Student: The target is the flagellar protein FliJ from Listeria grayi: MEQLEVINCGLGDLAEKQDHVTKAYRRNENTRAALEEHNFQRERLFQELKETFQTGEMSVSLDELNFETRRYGQQLREKLLESEQQLKKRRRTLEEQEEELYRKRRKAAEEAR

The starting antibody Fv, numbered sequentially along each chain, is: VH: QVQLVQSGAEVKKPGSSVKVSCKASGGSINSFELSWVRQAPGQGLEWMGWIDPLIDYRNYAQKFQGRVIITADESSNTAYMELNSLKSEDTAVYYCAKGLDGDDDDDDVDDLGALDIWGQGTMVTVSS VL: DIVLTQTPLSLPVSLGDQASISCRSSQSLLDSDIGDNFHWYLQKPGQSPKLLIYKASNRASGVPDRFSGSGSGTDFTLKISRVEAEDLGVYFCSQTDFLSILTFGAGTKLELK

Backbone model:
């Protein structure tokens, strides 16, 4: 009886951790989507400005700005990929811990009979 | 290669709060779990709680529930432990410590509870 | 609540002696082997604790092979085959339970006779 209660508390704790992993995935996906939308809008705007300012100082400044913005975008994309890989590892670990607790719960229930 | 460097010693009055920082280098704090452990003079080790910054998950020892707040800031790669309503019994050295990585086993949390890298400790003295 | 009972609390030795330190868990669950969540630390005078043994028997990086951990069920032992001066200090055992609560033993002081 006490064992089943402690195991069930552990399962509740794991469910809470799994919810946090799910929320972190959602934040990561939302950030990636916002980044890609920003990149799409930026590229479109850059094409419009390049058609207006085809040569001279403004054209050079636009190229420099676009280059720097693309570079920061790529750095963020790489960071989001790393986070996703770490979130996958946490998900796998929590799934394994959950399976172990269910196994222990089944055994405890059998012994209580 | 991960190193943890803590903020300096503090002297506090009863009833006040303290916030100890723990800055990581050689790795992102999003890559590991971080615990806070304290040690009163001449006494043993007492676990206070831990944080997983990547998933924003915290767990506190029952004794400190309601008085301790553990946080992390990814941009500064720094974790914090805040202890409120200080009493003289809270005089201790406070450590931050990193959970062991599973580099050989490919799971980050398969060694949960083993603390392989420790900060240098922060003495907090609570006196009138 | 898990209580870790270390024995002895003080262990006087001569250099070159073999030393043995025990830790017993009060684990109330019918989990017969808690070794995967059981660890040993050494705290030398004036220093932070340092991980020695994790998962009951695995030496941490840089730990000499004169240290060995063993045990099963709720009874665990740390042995030092030949005590050196650098081994003096306080040894702590620790355990994590199903609720992710970390507990330390009271410590065993290894000191010269």
């Amino acid at each position: 009886m006490e064992q089943l209660e402690v195991i069930n508390c552990g399962l509740g704790d794991l469910a809470e951790k799994q919810d946090h992993v799910t929320k972190a995935y959602r934040r990561n996906e939302n950030t990636r989507a916002a980044l890609e939308e920003h990149n799409f809008q930026r590229e479109r705007l850059f094409q419009e400005l390049k058609e207006t300012f085809q040569t001279g100082e403004m054209s050079v400044s636009l190229d420099e700005l676009n280059f720097e913005t693309r570079r920061y975008g790529q750095q963020l994309r790489e960071k989001l990929l790393e986070s996703e890989q770490q979130l996958k590892k946490r998900r796998r670990t929590l799934e394994e811990q959950e399976e172990e607790l269910y196994r222990k719960r089944r055994k405890a229930a059998e012994e209580a009979r | 290669q991960v190193q943890l460097v803590q903020s300096g010693a503090e002297v506090k009055k009863p009833g006040s709060s303290v916030k100890v920082s723990c800055k990581a280098s050689g790795g992102s704090i999003n890559s590991f779990e971080l615990s806070w452990v304290r040690q009163a003079p001449g006494q043993g080790l007492e676990w206070m709680g831990w944080i997983d910054p990547l998933i924003d998950y915290r767990n506190y020892a029952q004794k400190f529930q309601g008085r301790v707040i553990i946080t992390a800031d990814e941009s500064s790669n720094t974790a914090y432990m805040e202890l409120n309503s200080l009493k003289s019994e809270d005089t201790a050295v406070y450590y931050c410590a990193k959970g062991l990585d599973g580099d050989d086993d490919d799971d980050d949390v398969d060694d949960l509870g083993a603390l392989d890298i420790w900060g240098q400790g922060t003495m907090v003295t609570v006196s009138s | 609540d898990i209580v870790l009972t270390q024995t002895p609390l003080s262990l006087p030795v001569s250099l070159g002696d073999q030393a043995s330190i025990s830790c017993r868990s009060s684990q109330s669950l019918l989990d017969s082997d808690i070794g995967d969540n059981f660890h040993w630390y050494l705290q030398k005078p004036g220093q932070s604790p340092k991980l020695l043994i994790y998962k009951a028997s695995n030496r941490a990086s840089g730990v000499p092979d004169r240290f060995s951990g063993s045990g099963s069920g709720t009874d665990f032992t740390l042995k030092i085959s030949r005590v050196e001066a650098e081994d003096l200090g306080v040894y702590f055992c620790s355990q994590t339970d199903f609720l992710s609560i970390l507990t330390f033993g009271a410590g065993t002081k290894l000191e010269l006779k």

Tutor: Every structure and every shift in binding discussed here is a computed prediction, with no measurement to confirm it.

Student: What happens with heavy I55→T + heavy Y57→L + light S28→R?

Tutor: Predicted affinity falls, and the starting design remains the baseline. In CDR-H2, heavy I55 packs against target H20 and V21, while heavy Y57 lies along target E16, K17 and H20. Light S28 has no steady contact. The variant yields no reliable pose, so I can only infer that a smaller, polar threonine and the loss of an aromatic ring weaken that patch.

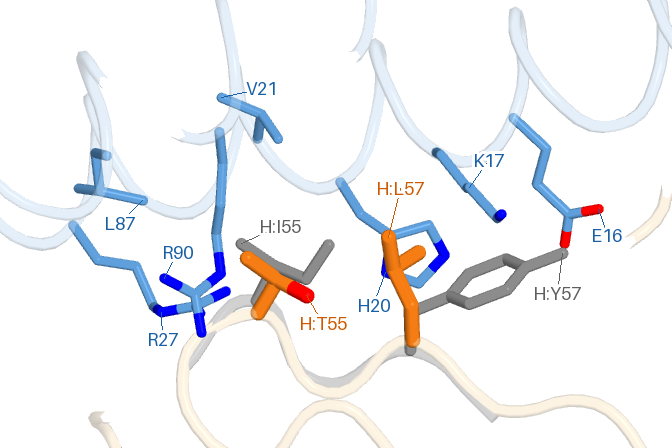
Heavy I55→T + heavy Y57→L, overlaid on the earlier pose near target K17, H20 and V21, with old side chains gray, new ones orange and target residues blue. These views use one predicted model apiece and draw its polar contacts as dashes; a bond that most other predictions lack is treated as absent in the text.

Student: And light I34→P + light L99→S?

Tutor: Predicted affinity rises, making this the baseline. In CDR-L3, light L99 rests on target C9, whereas serine hydrogen-bonds to target D13. A small hydroxyl plausibly suits that acidic neighbor. Light 34 makes no steady contact either way, though proline could contribute by stiffening CDR-L1.

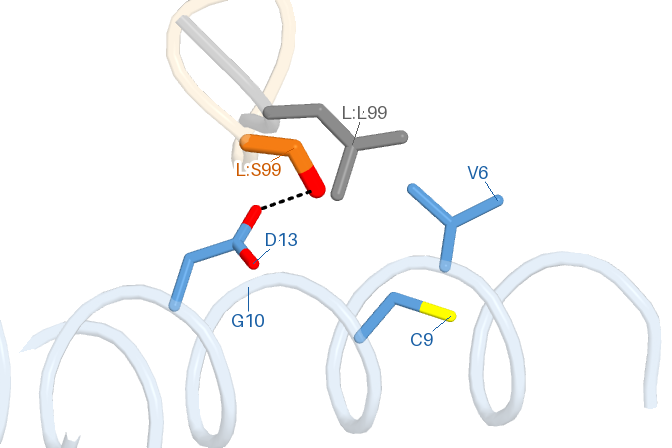
Light L99→S beside target C9 and D13.

Student: What about heavy I55→L + heavy Y57→K + light S99→L?

Tutor: It falls sharply in the prediction, and no dependable pose emerges. Leucine cannot make the hydrogen bond from light 99 to target D13. Heavy I55, which also reaches target A24 in the baseline, changes shape, and lysine at heavy 57 could repel target K17. Any of these might be responsible.

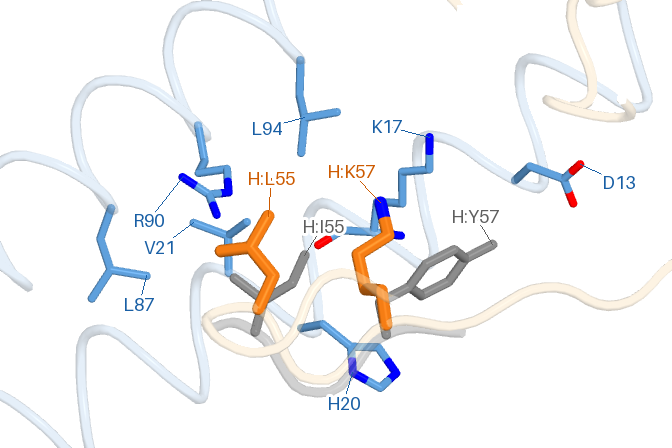
Heavy I55→L + heavy Y57→K, overlaid on the earlier pose near target K17, H20 and V21.

Student: How does heavy L54→F + light S32→K fare?

Tutor: Predicted affinity drops steeply. Heavy L54 nestles against target Q86, L87 and R90, where a rigid ring may be too bulky. Light S32 has no stable contact to lose. Without a trustworthy pose for the variant, crowding is only a guess.

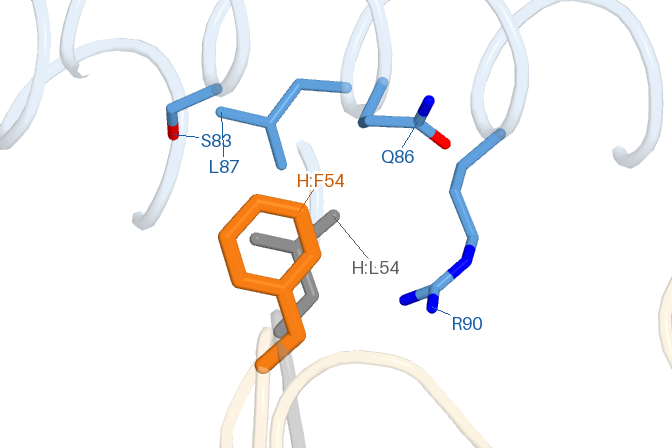
Heavy L54→F among target Q86, L87 and R90.

Student: Suppose we take heavy L54→Y + light L30→H + light S99→K?

Tutor: Again predicted affinity falls a long way, with no convincing pose. Another ring replaces heavy L54, light 30 loses the leucine that meets target Q3 and A108, and light 99 loses its hydroxyl. Lysine could in principle pair with target D13, but any such benefit fails to rescue this combination.

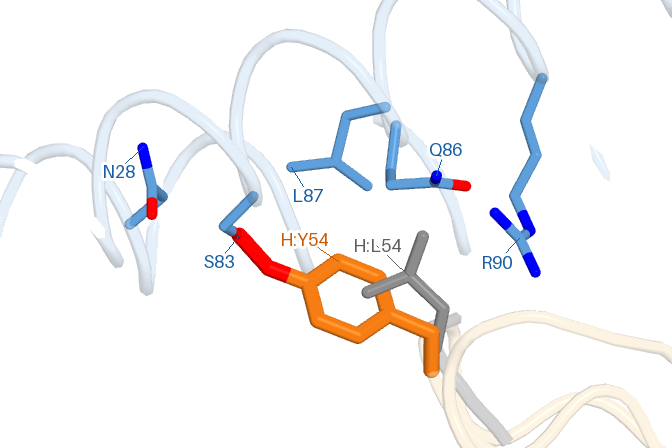
Heavy L54→Y near target Q86, L87 and R90.

Student: What does heavy D56→E + light S28→D + light F98→L do?

Tutor: Predicted affinity is essentially unchanged, so the baseline stays. Heavy E56 keeps the backbone hydrogen bond to target H20 and adds a salt bridge to target R27. Light 28 still just grazes target Q3. Leucine at light 98 retains phenylalanine's packing on target V6, I7 and L101 but loses K104. Light L29 and S32 gain hydrogen bonds to target K104 and E100, respectively, yet the added contacts bring no net benefit.

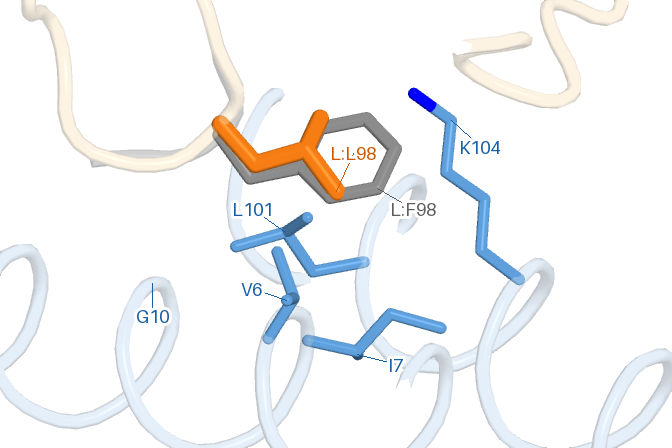
Light F98→L with target V6, I7, L101 and K104.

Student: And heavy F32→L + heavy I55→V + light S28→A?

Tutor: A large fall in predicted affinity follows, and the pose is uncertain. Heavy F32 only brushes target R90, as light S28 does target Q3. Suspicion therefore rests on heavy 55, where valine is a carbon shorter and may cover target H20, V21 and A24 less well. Heavy F32 could also support its own loop.

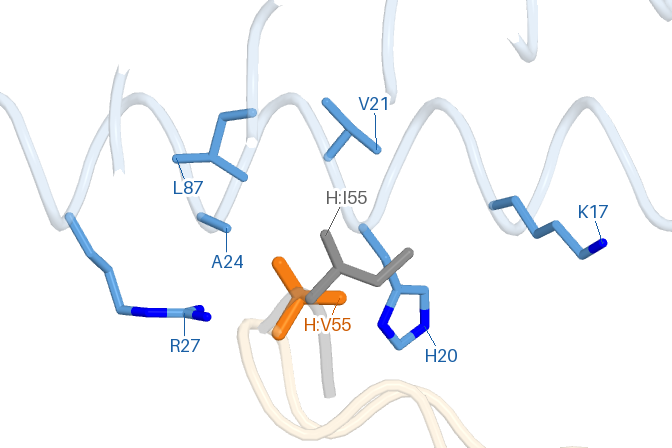
Heavy I55→V, overlaid on the earlier pose near target H20, V21 and A24.

Student: What comes of heavy D106→P + heavy D108→K + heavy V109→F?

Tutor: Predicted affinity rises, and these CDR-H3 replacements join the baseline. Heavy D108 sits against target E96, acid beside acid, and lysine turns that into a salt bridge. Where valine has no steady contact, heavy F109 packs on target K89 and R90, whose long carbon chains can support a ring, and forms a backbone hydrogen bond with target T93. Heavy P106 lightly touches target K89. Elsewhere, light S99 gains packing on target D13 and light L30 slips off target Q3. Charge matching and added packing probably help, but their shares cannot be separated.

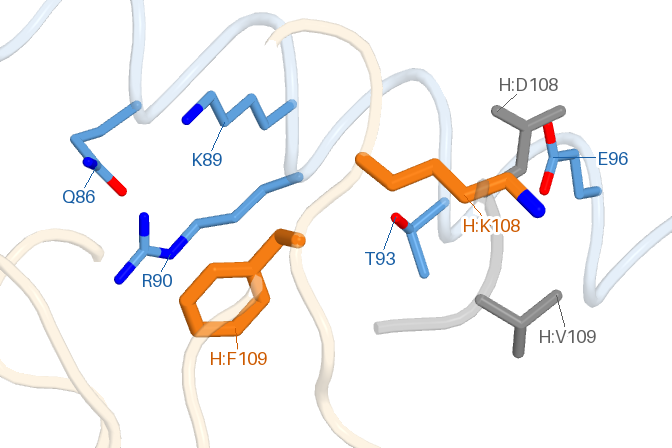
Heavy V109→F + heavy D108→K near target K89, R90, T93 and E96, with the old binder overlaid on the new pose.

Student: How about heavy A114→G + light F98→I + light I101→R?

Tutor: Up goes predicted affinity, and all three are carried forward. Isoleucine at light 98 keeps target I7 and L101, trading V6 and K104 for G10. A branched side chain may fit well beside the space glycine leaves on the helix. However, heavy 114 and light 101 have no steady contacts before or after, light D31 loses a salt bridge to target K104, and light S99 loses its packing on target D13. The contacts do not clearly explain the gain.

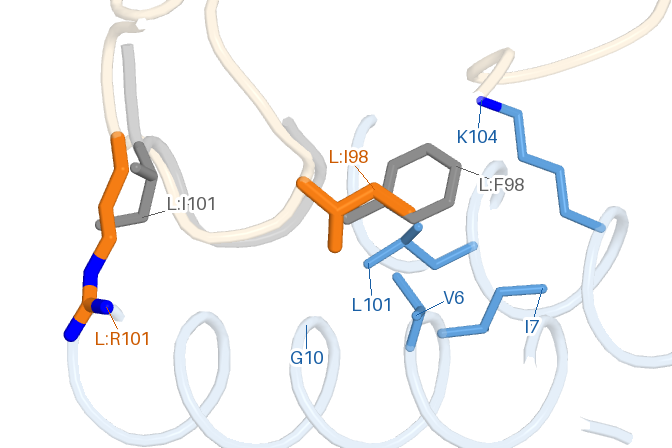
Light F98→I + light I101→R, with target I7, G10 and L101.

Student: What happens with heavy Y57→F + heavy D107→G + light S99→M?

Tutor: Predicted affinity falls heavily. Phenylalanine preserves the packing of heavy 57 on target E16, K17 and H20. But heavy 107 gives up its salt bridge to target R92 and merely skims E96, while light 99 exchanges its hydrogen bond to target D13 for packing on C9 and D13. Heavy P106, K108 and F109 also lose contacts with target K89, E96 and R90, respectively, suggesting that a flexible glycine unsettles CDR-H3.

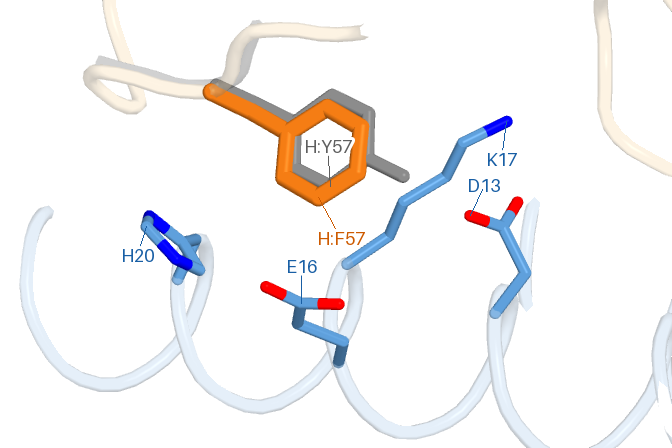
Heavy Y57→F against target E16, K17 and H20.

Student: And heavy K108→Y + heavy F109→W + light L30→E?

Tutor: The prediction is a fall in affinity. Heavy 108 loses its salt bridge to target E96. Tryptophan at heavy 109 leaves target K89 and R90 and only grazes T93, E96 and Q97, perhaps because it is too large. Light L30, which meets target Q3 in this baseline, becomes a glutamate that pairs with target R103 but lies near the like-charged E100. New polar contacts elsewhere, including heavy E74 with target K79, do not compensate.

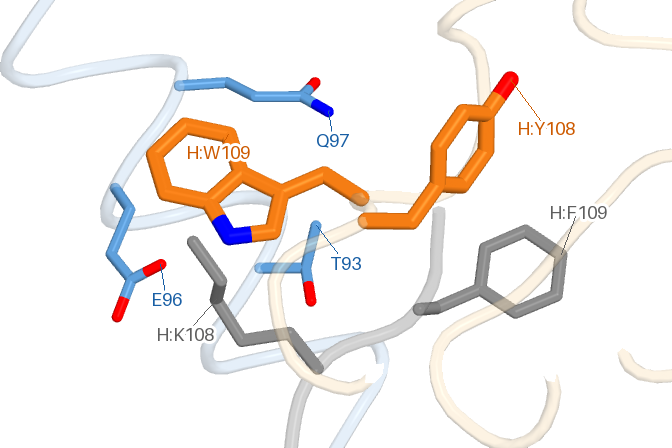
Heavy F109→W + heavy K108→Y near target T93, E96 and Q97, with the old binder overlaid on the new pose.

Student: What about heavy G99→T + light G35→L?

Tutor: Predicted affinity holds about level. Neither position engages the target steadily before or after, so the extra bulk seems tolerated without being useful. The baseline keeps both glycines.

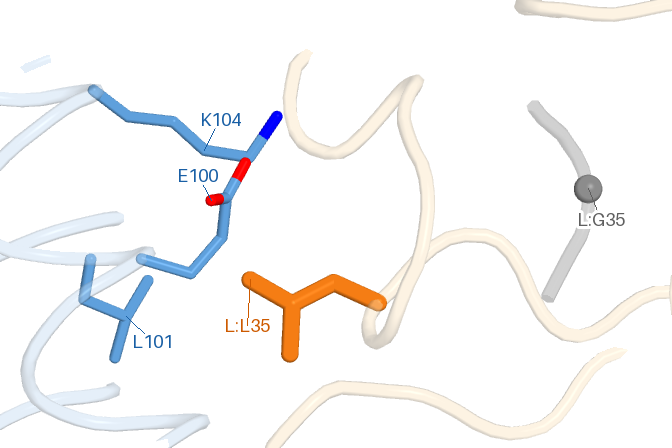
Light G35→L with target E100, L101 and K104, the old binder overlaid on the new pose.

Student: How does heavy L54→Y + heavy I55→V + heavy D105→Q turn out?

Tutor: Predicted affinity plunges, and no pose is credible. Neutral glutamine cannot keep the salt bridge from heavy 105 to target R92. Heavy 54 and 55 also surrender their native fit around target L87 and V21. Every variant altering either position fares worse, which suggests strict shape requirements, although none isolates them.

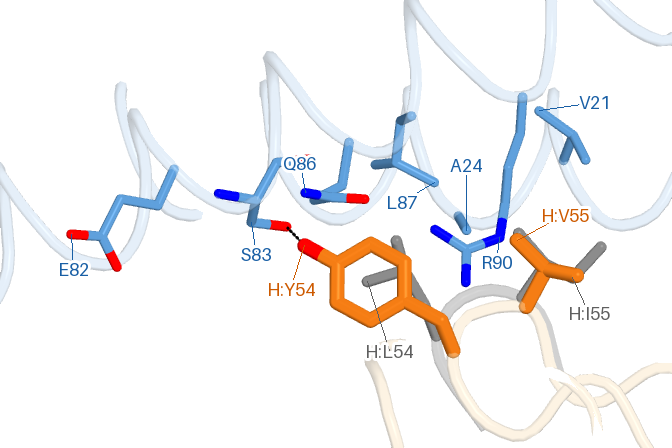
Heavy L54→Y + heavy I55→V near target V21, A24, L87 and R90.

Student: And heavy D52→L + heavy K108→I + light D31→S?

Tutor: Here predicted affinity falls far below the baseline, again without a reliable pose. Each replacement removes a salt bridge: heavy D52 with target R90, heavy K108 with target E96, and light D31 with target K107. Losing them together probably outweighs any relief of repulsion between light D31 and target E111.

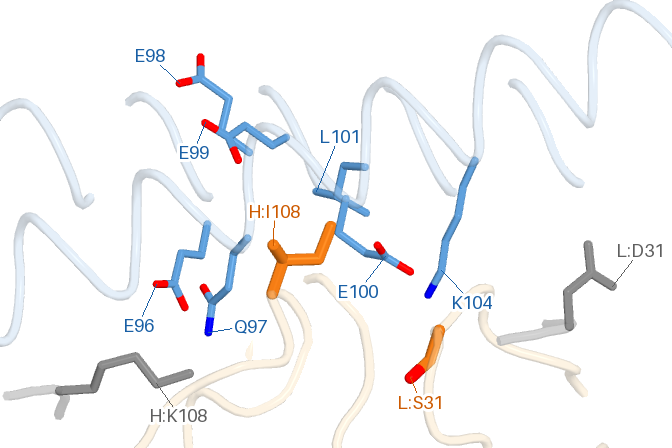
Heavy K108→I + light D31→S, overlaid on the earlier pose near target E96, E100 and K104.

Student: Which design is best overall?

Tutor: The one carrying heavy D106→P + D108→K + V109→F + A114→G and light I34→P + F98→I + L99→S + I101→R. Its predicted affinity is far above the start, and its modelled interface is moderately confident.

Its sequence is: VH: QVQLVQSGAEVKKPGSSVKVSCKASGGSINSFELSWVRQAPGQGLEWMGWIDPLIDYRNYAQKFQGRVIITADESSNTAYMELNSLKSEDTAVYYCAKGLDGDDDPDKFDDLGGLDIWGQGTMVTVSS VL: DIVLTQTPLSLPVSLGDQASISCRSSQSLLDSDPGDNFHWYLQKPGQSPKLLIYKASNRASGVPDRFSGSGSGTDFTLKISRVEAEDLGVYFCSQTDISSRLTFGAGTKLELK

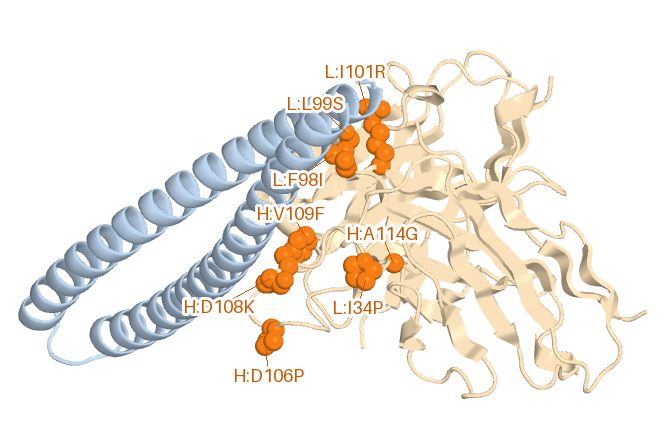
The whole final complex, with the target pale blue, the binder pale orange and side chains that differ from the start as orange spheres.

Student: So what does this target want from a binder?

Tutor: The predictions favor closely fitted hydrophobic side chains surrounded by matched charges. That means leucine at heavy 54 against target L87, isoleucine at heavy 55 against target H20, V21 and A24, and tyrosine at heavy 57 along target E16, K17 and H20. Heavy 109 suits phenylalanine over target K89 and R90, and light 98 an aliphatic residue against target I7 and L101.

The target's basic residues are met by acids: heavy D52 for R90, heavy D105 and D107 for R92, heavy D111 for K17, light D31 for K107 and light D33 for K104. Target E96 favors lysine at heavy 108, and target D13 a small hydrogen-bonding serine at light 99.

The predictions argue against rings at heavy 54, reshaping heavy 55, tryptophan at heavy 109, larger residues at light 99 and removing established salt bridges. Because the replacements come in groups, each single preference remains an inference.